Side-chain replacements in a nanobody against a Sel1 repeat protein

The target is a Sel1 repeat family protein from Clostridia.

Target sequence: MRKPKKLRALIKRAKTGNLYAMYQLGICYQLGRRLPQDMNEATARIVRSAEGGYAPAIQWMEDYFFDDNADVQSIS

Starting nanobody sequence: QLQLVESGGGLVQAGGSLRLSCTASGSTIDMGWFRQGPGKEREFVAYISVDGGATYYADSVKGRFTISRDNAKNTLYLQMNSLKSEDTAVYYCAAKQASDLNKVVWGKGTRVTVSS

This is the structural model for those sequences.
Amino acid sequence: MRKPKKLRALIKRAKTGNLYAMYQLGICYQLGRRLPQDMNEATARIVRSAEGGYAPAIQWMEDYFFDDNADVQSIS
Amino acid sequence: QLQLVESGGGLVQAGGSLRLSCTASGSTIDMGWFRQGPGKEREFVAYISVDGGATYYADSVKGRFTISRDNAKNTLYLQMNSLKSEDTAVYYCAAKQASDLNKVVWGKGTRVTVSS
Repeated sequence: MRKPKKLRALIKRAKTGNLYAMYQLGICYQLGRRLPQDMNEATARIVRSAEGGYAPAIQWMEDYFFDDNADVQSIS
Repeated sequence: QLQLVESGGGLVQAGGSLRLSCTASGSTIDMGWFRQGPGKEREFVAYISVDGGATYYADSVKGRFTISRDNAKNTLYLQMNSLKSEDTAVYYCAAKQASDLNKVVWGKGTRVTVSS
């Protein structure tokens, strides 16, 4: 099945170096929106966006492991 | 199951260098270094992808610290150069687990003290 039109456009813009598109594609992978969830693809795309200086991607990378800090202080 | 053990911490003079190591007991994917200074929250230092092809650094360490990994030895490194007093912290290794990508494992930390 072909990917939705908006997703194909996003992928194309990310390939041409659009930092916002790189970040948004990474978020799609992170959340499993229109793509199967894949954290490896998510981080790969968002790292490239952050390296290009896109501020939301930079913040995402700085927070990458913090959302899982509960495992260090695990209750389970 | 997965365990991470950091080593290489110690006392060093400002302007000096240290190399930290973190050995994993099993397969990992993305890894990173974090640190927690006295009275501060744990903060991001550096990130490296599973194949070492992507790295990312906090602005405060960029140009001074280098993250690397040796997957044959299951070991992560942090080369720290031009150390400053504000780099004093407990440094933690973190890894995403290969068996559960939503889970993060942390080491117990290694202390770095930078004296003036």

Every structure and binding outcome described here comes from computation rather than experiment.

The first round changes the binder's alanine 54 to arginine. Taken alone, this replacement is predicted to make binding far tighter than in the starting design. Ala54 only grazes the target's Val47. Arg54 lies along Thr43, Ala44 and Val47 on a target helix and forms hydrogen bonds to Thr43 and Asn40, including the Asn40 backbone. Its reach and its hydrogen-bond donors probably both help. This variant becomes the working design.

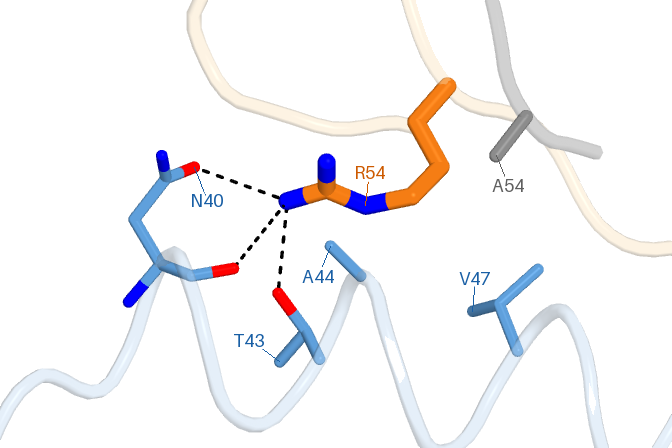
Alanine 54 to arginine, with the old side chain in gray, the new in orange, and target Asn40, Thr43, Ala44 and Val47 in blue. Only one of the repeated predictions is pictured each time, with dashes for its possible hydrogen bonds; a bond that most other predictions lack is treated as absent in the text.

With valine 104 changed to serine, the binder is expected to bind more readily. Both side chains rest against the target's Phe65, but serine also forms a hydrogen bond to that residue's backbone. A small hydroxyl group seems to suit a spot where the target's main chain is within reach. Ser104 joins Arg54 in the working design.

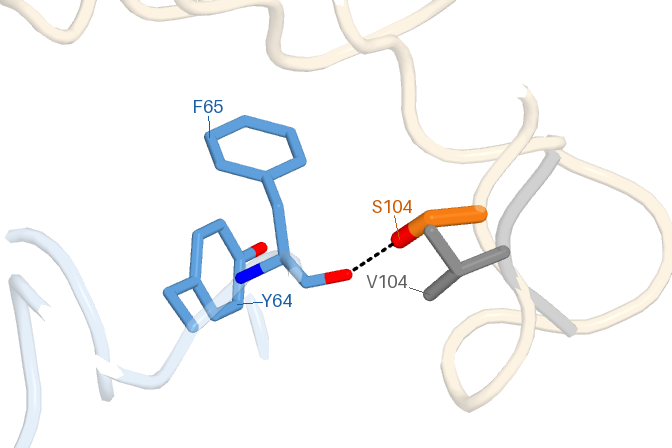
Valine 104 to serine, with target Tyr64 and Phe65.

Once arginine 54 is changed to tyrosine, the modelled binding is looser. Tyr54 touches only the target's Ala44, giving up the hydrogen bonds to Asn40 and Thr43 and the contact with Val47. A rigid ring apparently cannot follow the helix as flexible arginine does, so size alone is not enough. Arg54 stays.

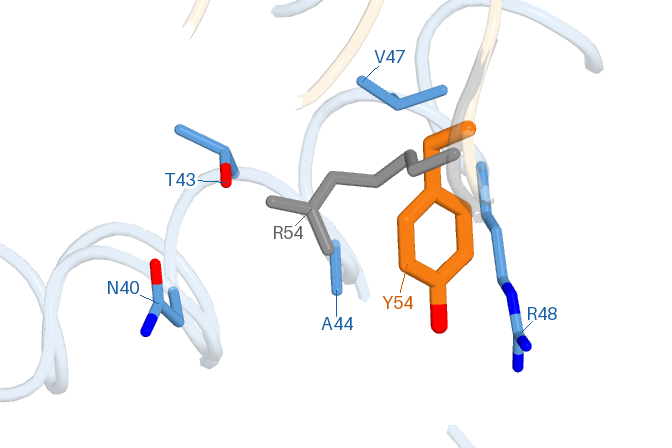
Arginine 54 to tyrosine, with target Asn40, Thr43, Ala44, Val47 and Arg48.

On its own, changing isoleucine 29 to phenylalanine gives tighter predicted binding than the working design. Ile29 has no consistent contact with the target, whereas Phe29 settles against its Met39 and Asn40. The larger ring probably closes a gap, and methionine is a common packing partner for aromatic side chains. Phe29 is carried forward.

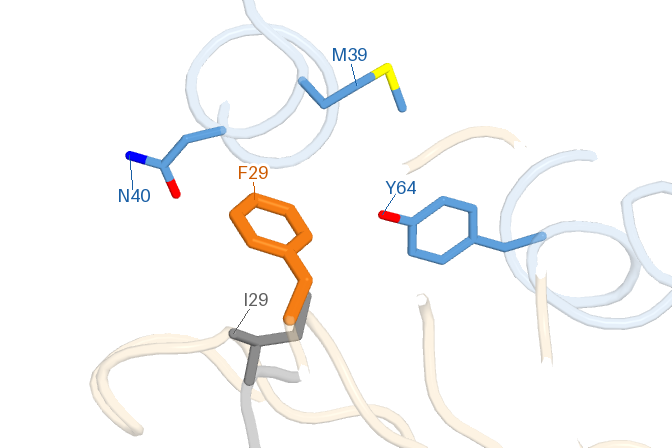
Isoleucine 29 to phenylalanine, with target Met39, Asn40 and Tyr64.

The next round changes leucine 101 to threonine, and the binder is expected to bind much as before. Leu101 leans on the target's Met39. The shorter threonine makes no lasting contact, and the binder's Phe29 also slips off target Asn40. These contacts seem to contribute little, but with nothing gained, the working design keeps leucine.

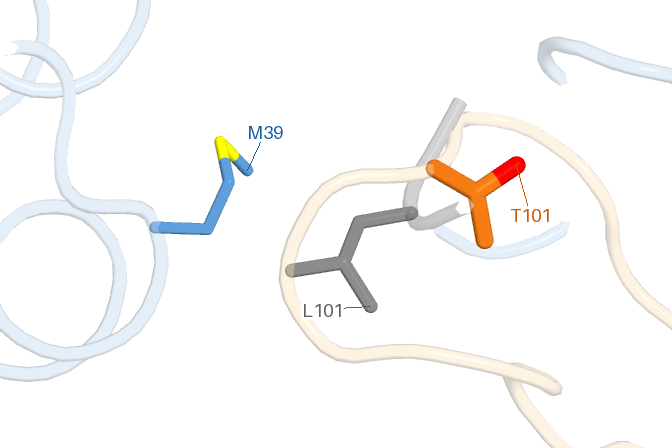
Leucine 101 to threonine, with target Met39.

After a change of methionine 31 to tyrosine, the binder is predicted to hold the target more loosely. Either residue merely brushes the target's Phe65. The losses lie elsewhere, as binder Phe29, Arg54 and Leu101 part from target Asn40, Val47 and Met39, respectively. The bulky ring may disturb how the binding loops sit. Met31 is retained.

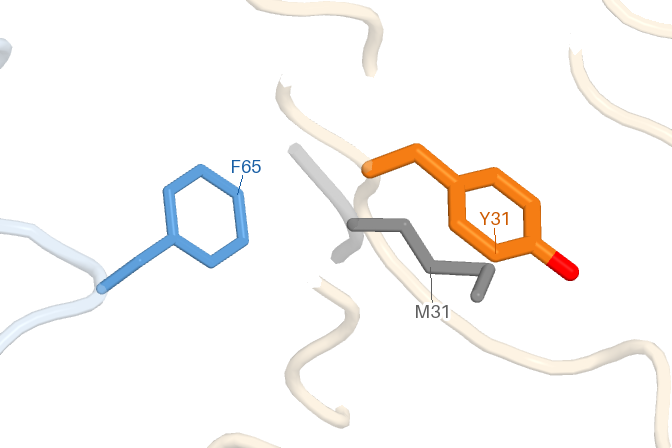
Methionine 31 to tyrosine, with target Phe65.

Taken alone, the tyrosine 56 to proline variant is computed to bind far less tightly than the working design. Tyr56 covers the target's Val47, Ala50, Glu51 and Met61, while proline reaches only Val47 and Glu51. The binder's Tyr47 and Arg54 also lose hydrogen bonds to target Thr43, and Arg54 loses its bond to the Asn40 backbone. Lost ring surface and a constrained backbone may both contribute. Tyr56 stays.

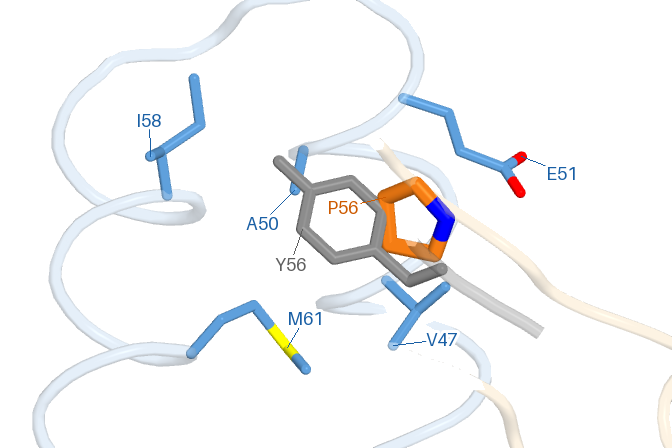
Tyrosine 56 to proline, with target Val47, Ala50, Glu51, Ile58 and Met61.

With alanine 95 changed to phenylalanine, the binder is expected to bind less readily. Both residues make only glancing contact with the target's Phe65, so the contacts do not explain the decline. Crowding within the nanobody is one possibility. The working design keeps Ala95.

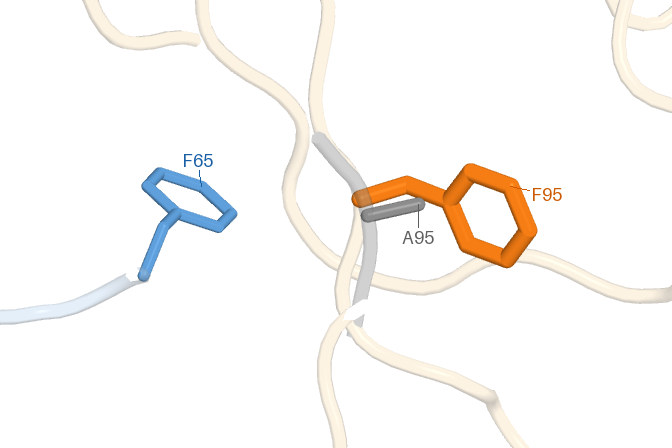
Alanine 95 to phenylalanine, with target Phe65.

Once serine 104 is changed to arginine, predicted binding is far looser. Yet Arg104 keeps serine's packing and backbone hydrogen bond at target Phe65, adds the same at Phe66, and forms a salt bridge with Asp68. The binder's Tyr47 also gains packing against target Thr43. These contacts do not account for the result, although confining a long, charged side chain may be costly. Ser104 remains.

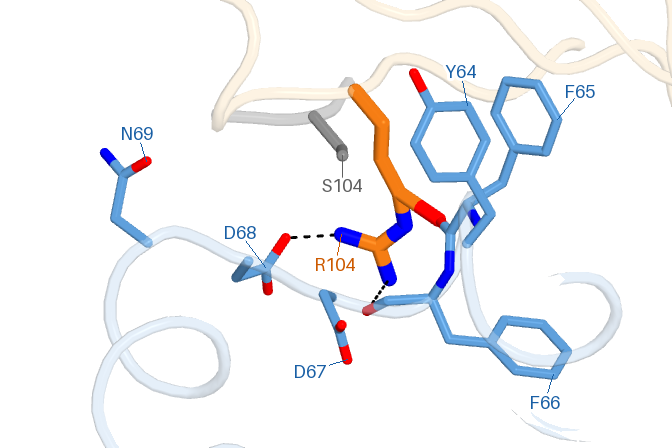
Serine 104 to arginine, with target Tyr64, Phe65, Phe66, Asp67, Asp68 and Asn69.

By itself, changing tyrosine 56 to phenylalanine leaves predicted binding about as tight as in the working design. Phe56 still meets the target's Ala50, Glu51 and Met61, and trades Val47 for Ile58. This suggests that the ring does the work on this largely nonpolar patch and the hydroxyl is dispensable. The working design keeps tyrosine.

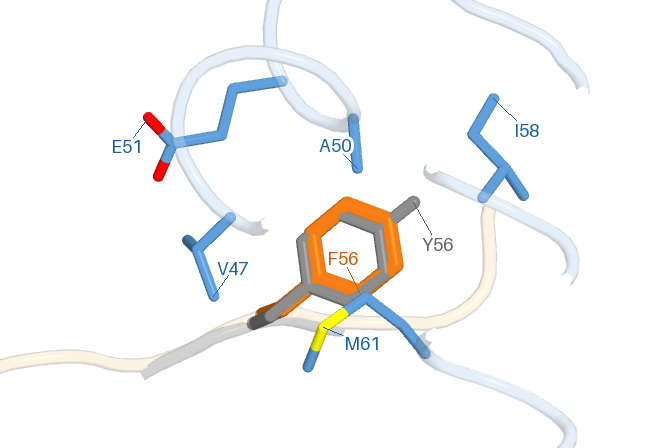
Tyrosine 56 to phenylalanine, with target Val47, Ala50, Glu51, Ile58 and Met61.

Another round changes tyrosine 56 to valine, and the binder is now expected to bind far less readily. Valine touches the target's Ala50, Glu51 and Met61 but misses Val47. Binder Phe34 picks up target Glu62, but Phe29 leaves target Asn40, and Tyr47 loses its hydrogen bond to target Thr43 and its contact with Tyr64. Read alongside proline and phenylalanine, this points to a need for a broad aromatic surface. The replacement is dropped.

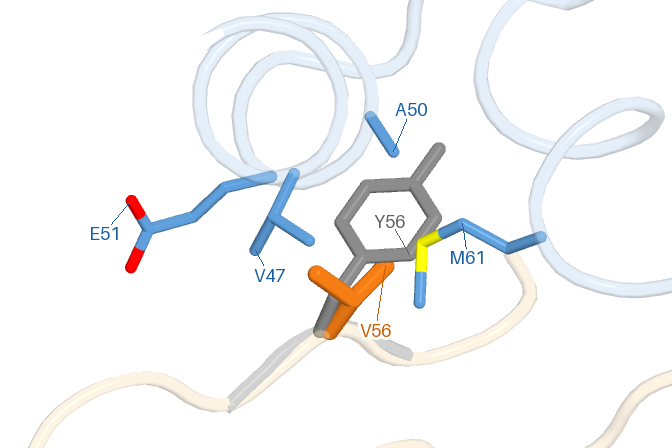
Tyrosine 56 to valine, with the old binder overlaid on the new pose and target Val47, Ala50, Glu51 and Met61 drawn.

After a change of aspartate 30 to phenylalanine, the computed binding is far looser. Asp30 sits against the target's Tyr64 and forms a hydrogen bond to it. With Phe30, the binder cannot be placed reliably on the target, so no new contacts can be read. Losing the carboxylate, a good acceptor for a tyrosine hydroxyl, is a plausible cause. Asp30 stays.

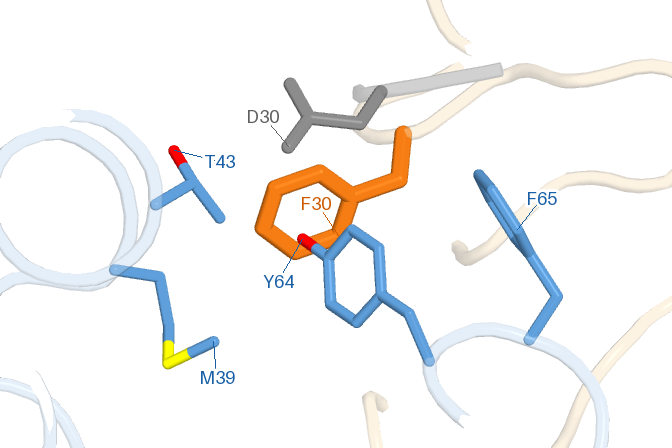
Aspartate 30 to phenylalanine, overlaid on the earlier design's pose, with target Met39, Thr43, Tyr64 and Phe65.

Taken alone, the aspartate 30 to valine variant is predicted to bind far less tightly than the working design. Its position on the target is also uncertain. Valine is close to aspartate in size, but its side chain cannot form a hydrogen bond to target Tyr64, which suggests that polarity matters here beyond bulk. Aspartate is kept.

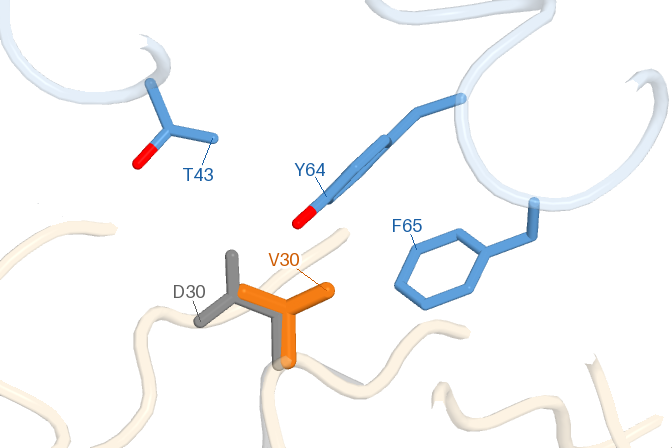
Aspartate 30 to valine, overlaid on the earlier design's pose, with target Thr43, Tyr64 and Phe65.

With alanine 94 changed to tryptophan, the binder is expected to bind far less readily. Ala94 fits against the target's Phe65. Tryptophan reaches Tyr64 as well, but the binder shifts: its Phe44 moves from target Glu62 to Phe65, and its Tyr47 loses the hydrogen bond to Thr43 and the contact with Tyr64. Alanine probably leaves room that the target's Phe65 needs, and it stays.

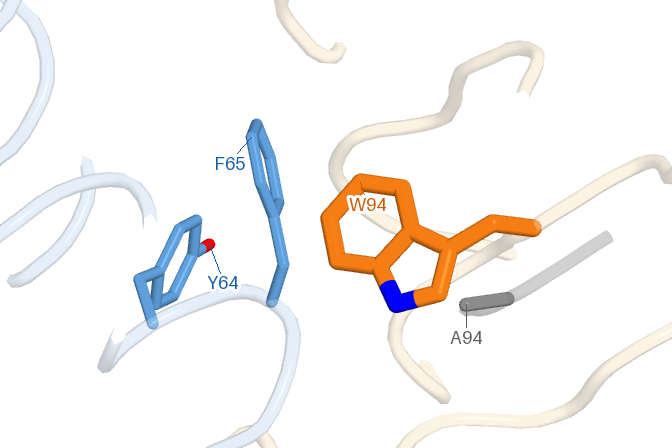
Alanine 94 to tryptophan, with target Tyr64 and Phe65.

Once glycine 32 is changed to tyrosine, the modelled binding is far looser. Gly32 scarcely meets the target's Phe65, and the tyrosine variant yields no dependable arrangement of the complex. Glycine may be useful for the space it leaves beside the target's ring. The working design keeps Gly32.

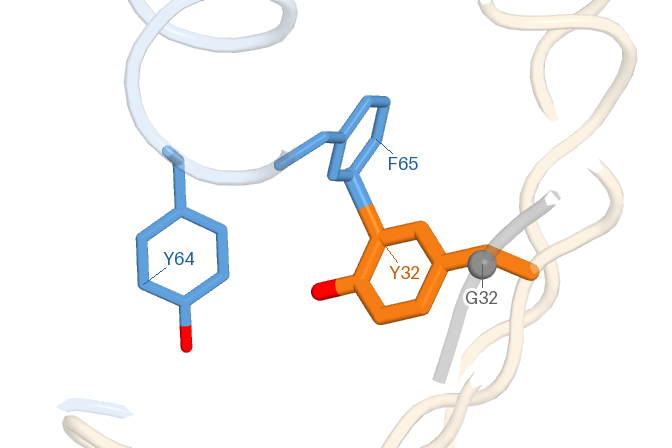
Glycine 32 to tyrosine, with target Tyr64 and Phe65.

On its own, changing the binder's tyrosine 47 to asparagine makes predicted binding far weaker. Tyr47 forms a hydrogen bond to the target's Thr43 and nestles among its Val47, Met61, Tyr64 and Phe65. Asn47 retains only Phe65, and binder Phe29 loses touch with target Asn40. A short amide seems unable to fill this hydrophobic space or reach Thr43. Tyr47 remains.

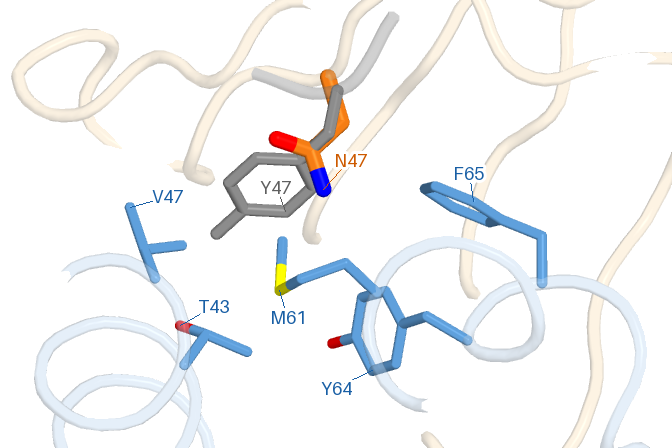
Tyrosine 47 to asparagine, with target Thr43, Val47, Met61, Tyr64 and Phe65.

The next round changes serine 104 to threonine, and the binder is expected to bind about as before. Threonine preserves both the packing against target Phe65 and the hydrogen bond to its backbone. A small hydroxyl-bearing side chain thus appears to serve better here than valine or arginine. The working design stays with serine.

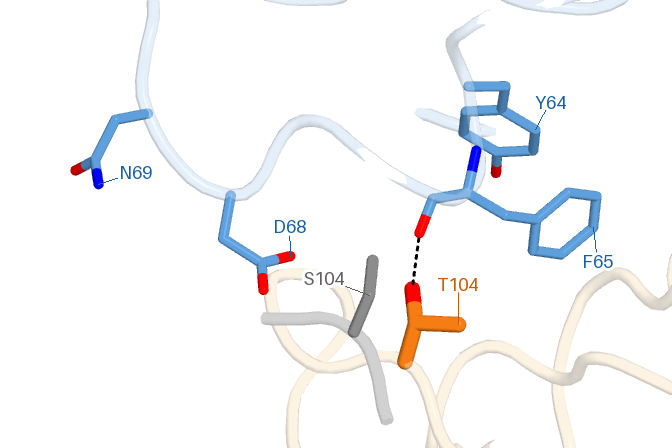
Serine 104 to threonine, with target Tyr64, Phe65, Asp68 and Asn69.

After a change of aspartate 30 to glycine, the binder is predicted to hold the target far more loosely. No trustworthy placement emerges. Glycine adds no bulk, so crowding cannot explain all the results at this position. The simplest reading is that each replacement removes aspartate's hydrogen bond to target Tyr64. Asp30 is retained.

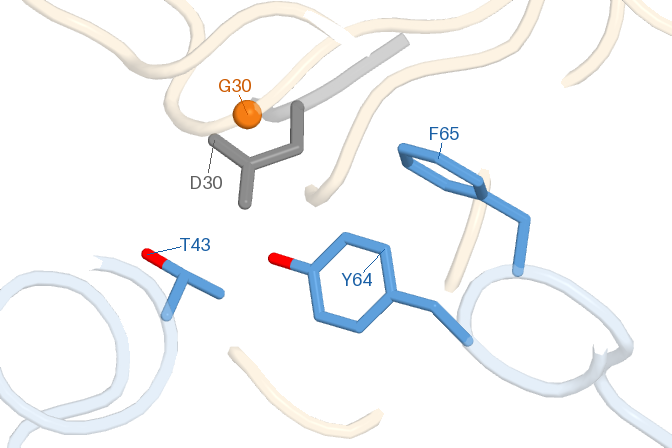
Aspartate 30 to glycine, overlaid on the earlier design's pose, with target Thr43, Tyr64 and Phe65.

Taken alone, the lysine 96 to glycine variant is computed to bind far less tightly than the working design. Lys96 lies against the target's Tyr64 and Phe65 and forms a hydrogen bond to the Tyr64 backbone. Glycine only skims Phe65, and binder Arg54 loses contact with target Val47. Lysine likely suits this site by pairing a long hydrocarbon stem with a polar tip. Lys96 stays.

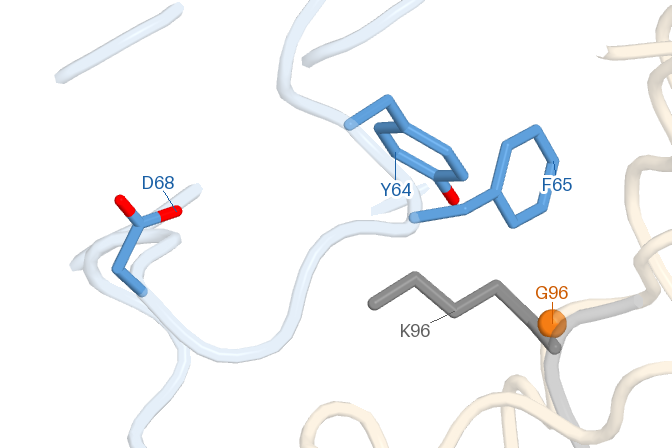
Lysine 96 to glycine, with target Tyr64, Phe65 and Asp68.

The best design in the series combines alanine 54 to arginine, valine 104 to serine and isoleucine 29 to phenylalanine. It is predicted to bind far better than the start, and its interface is modelled with confidence.

Final nanobody sequence: QLQLVESGGGLVQAGGSLRLSCTASGSTFDMGWFRQGPGKEREFVAYISVDGGRTYYADSVKGRFTISRDNAKNTLYLQMNSLKSEDTAVYYCAAKQASDLNKSVWGKGTRVTVSS

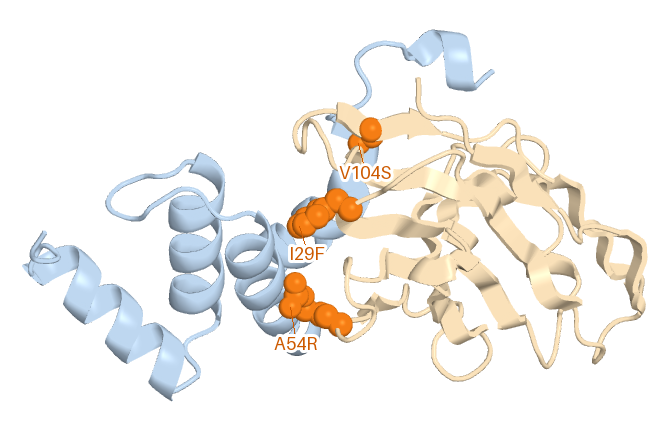
The whole final complex, with the target in pale blue, the binder in pale orange, and side chains that differ from the start as orange spheres.

Against this target, the predictions favor a binder that fits closely around the target's Tyr64 and Phe65. On the binder, that means aspartate at 30 to bond with Tyr64, tyrosine at 47 and lysine at 96 to combine packing with hydrogen bonds, and serine or threonine at 104 to meet the Phe65 backbone. Small residues at 32 and 94 appear to leave the necessary room. The binder's Phe34 and Trp106 also contact Phe65, though neither is varied here.

Along the neighboring helical surface, the predictions favor arginine at binder position 54 for target Asn40 and Thr43, phenylalanine at 29 for Met39 and Asn40, and tyrosine or phenylalanine at 56 for the patch around Ala50 and Met61. Binder position 101 accepts leucine or threonine. They disfavor large rings at binder positions 31, 32, 94 and 95, tyrosine at 54, arginine at 104, and the loss of Asp30, Lys96 or the rings at 47 and 56. Added contacts alone do not guarantee tighter predicted binding, so each side chain should match both the space and the chemistry it faces.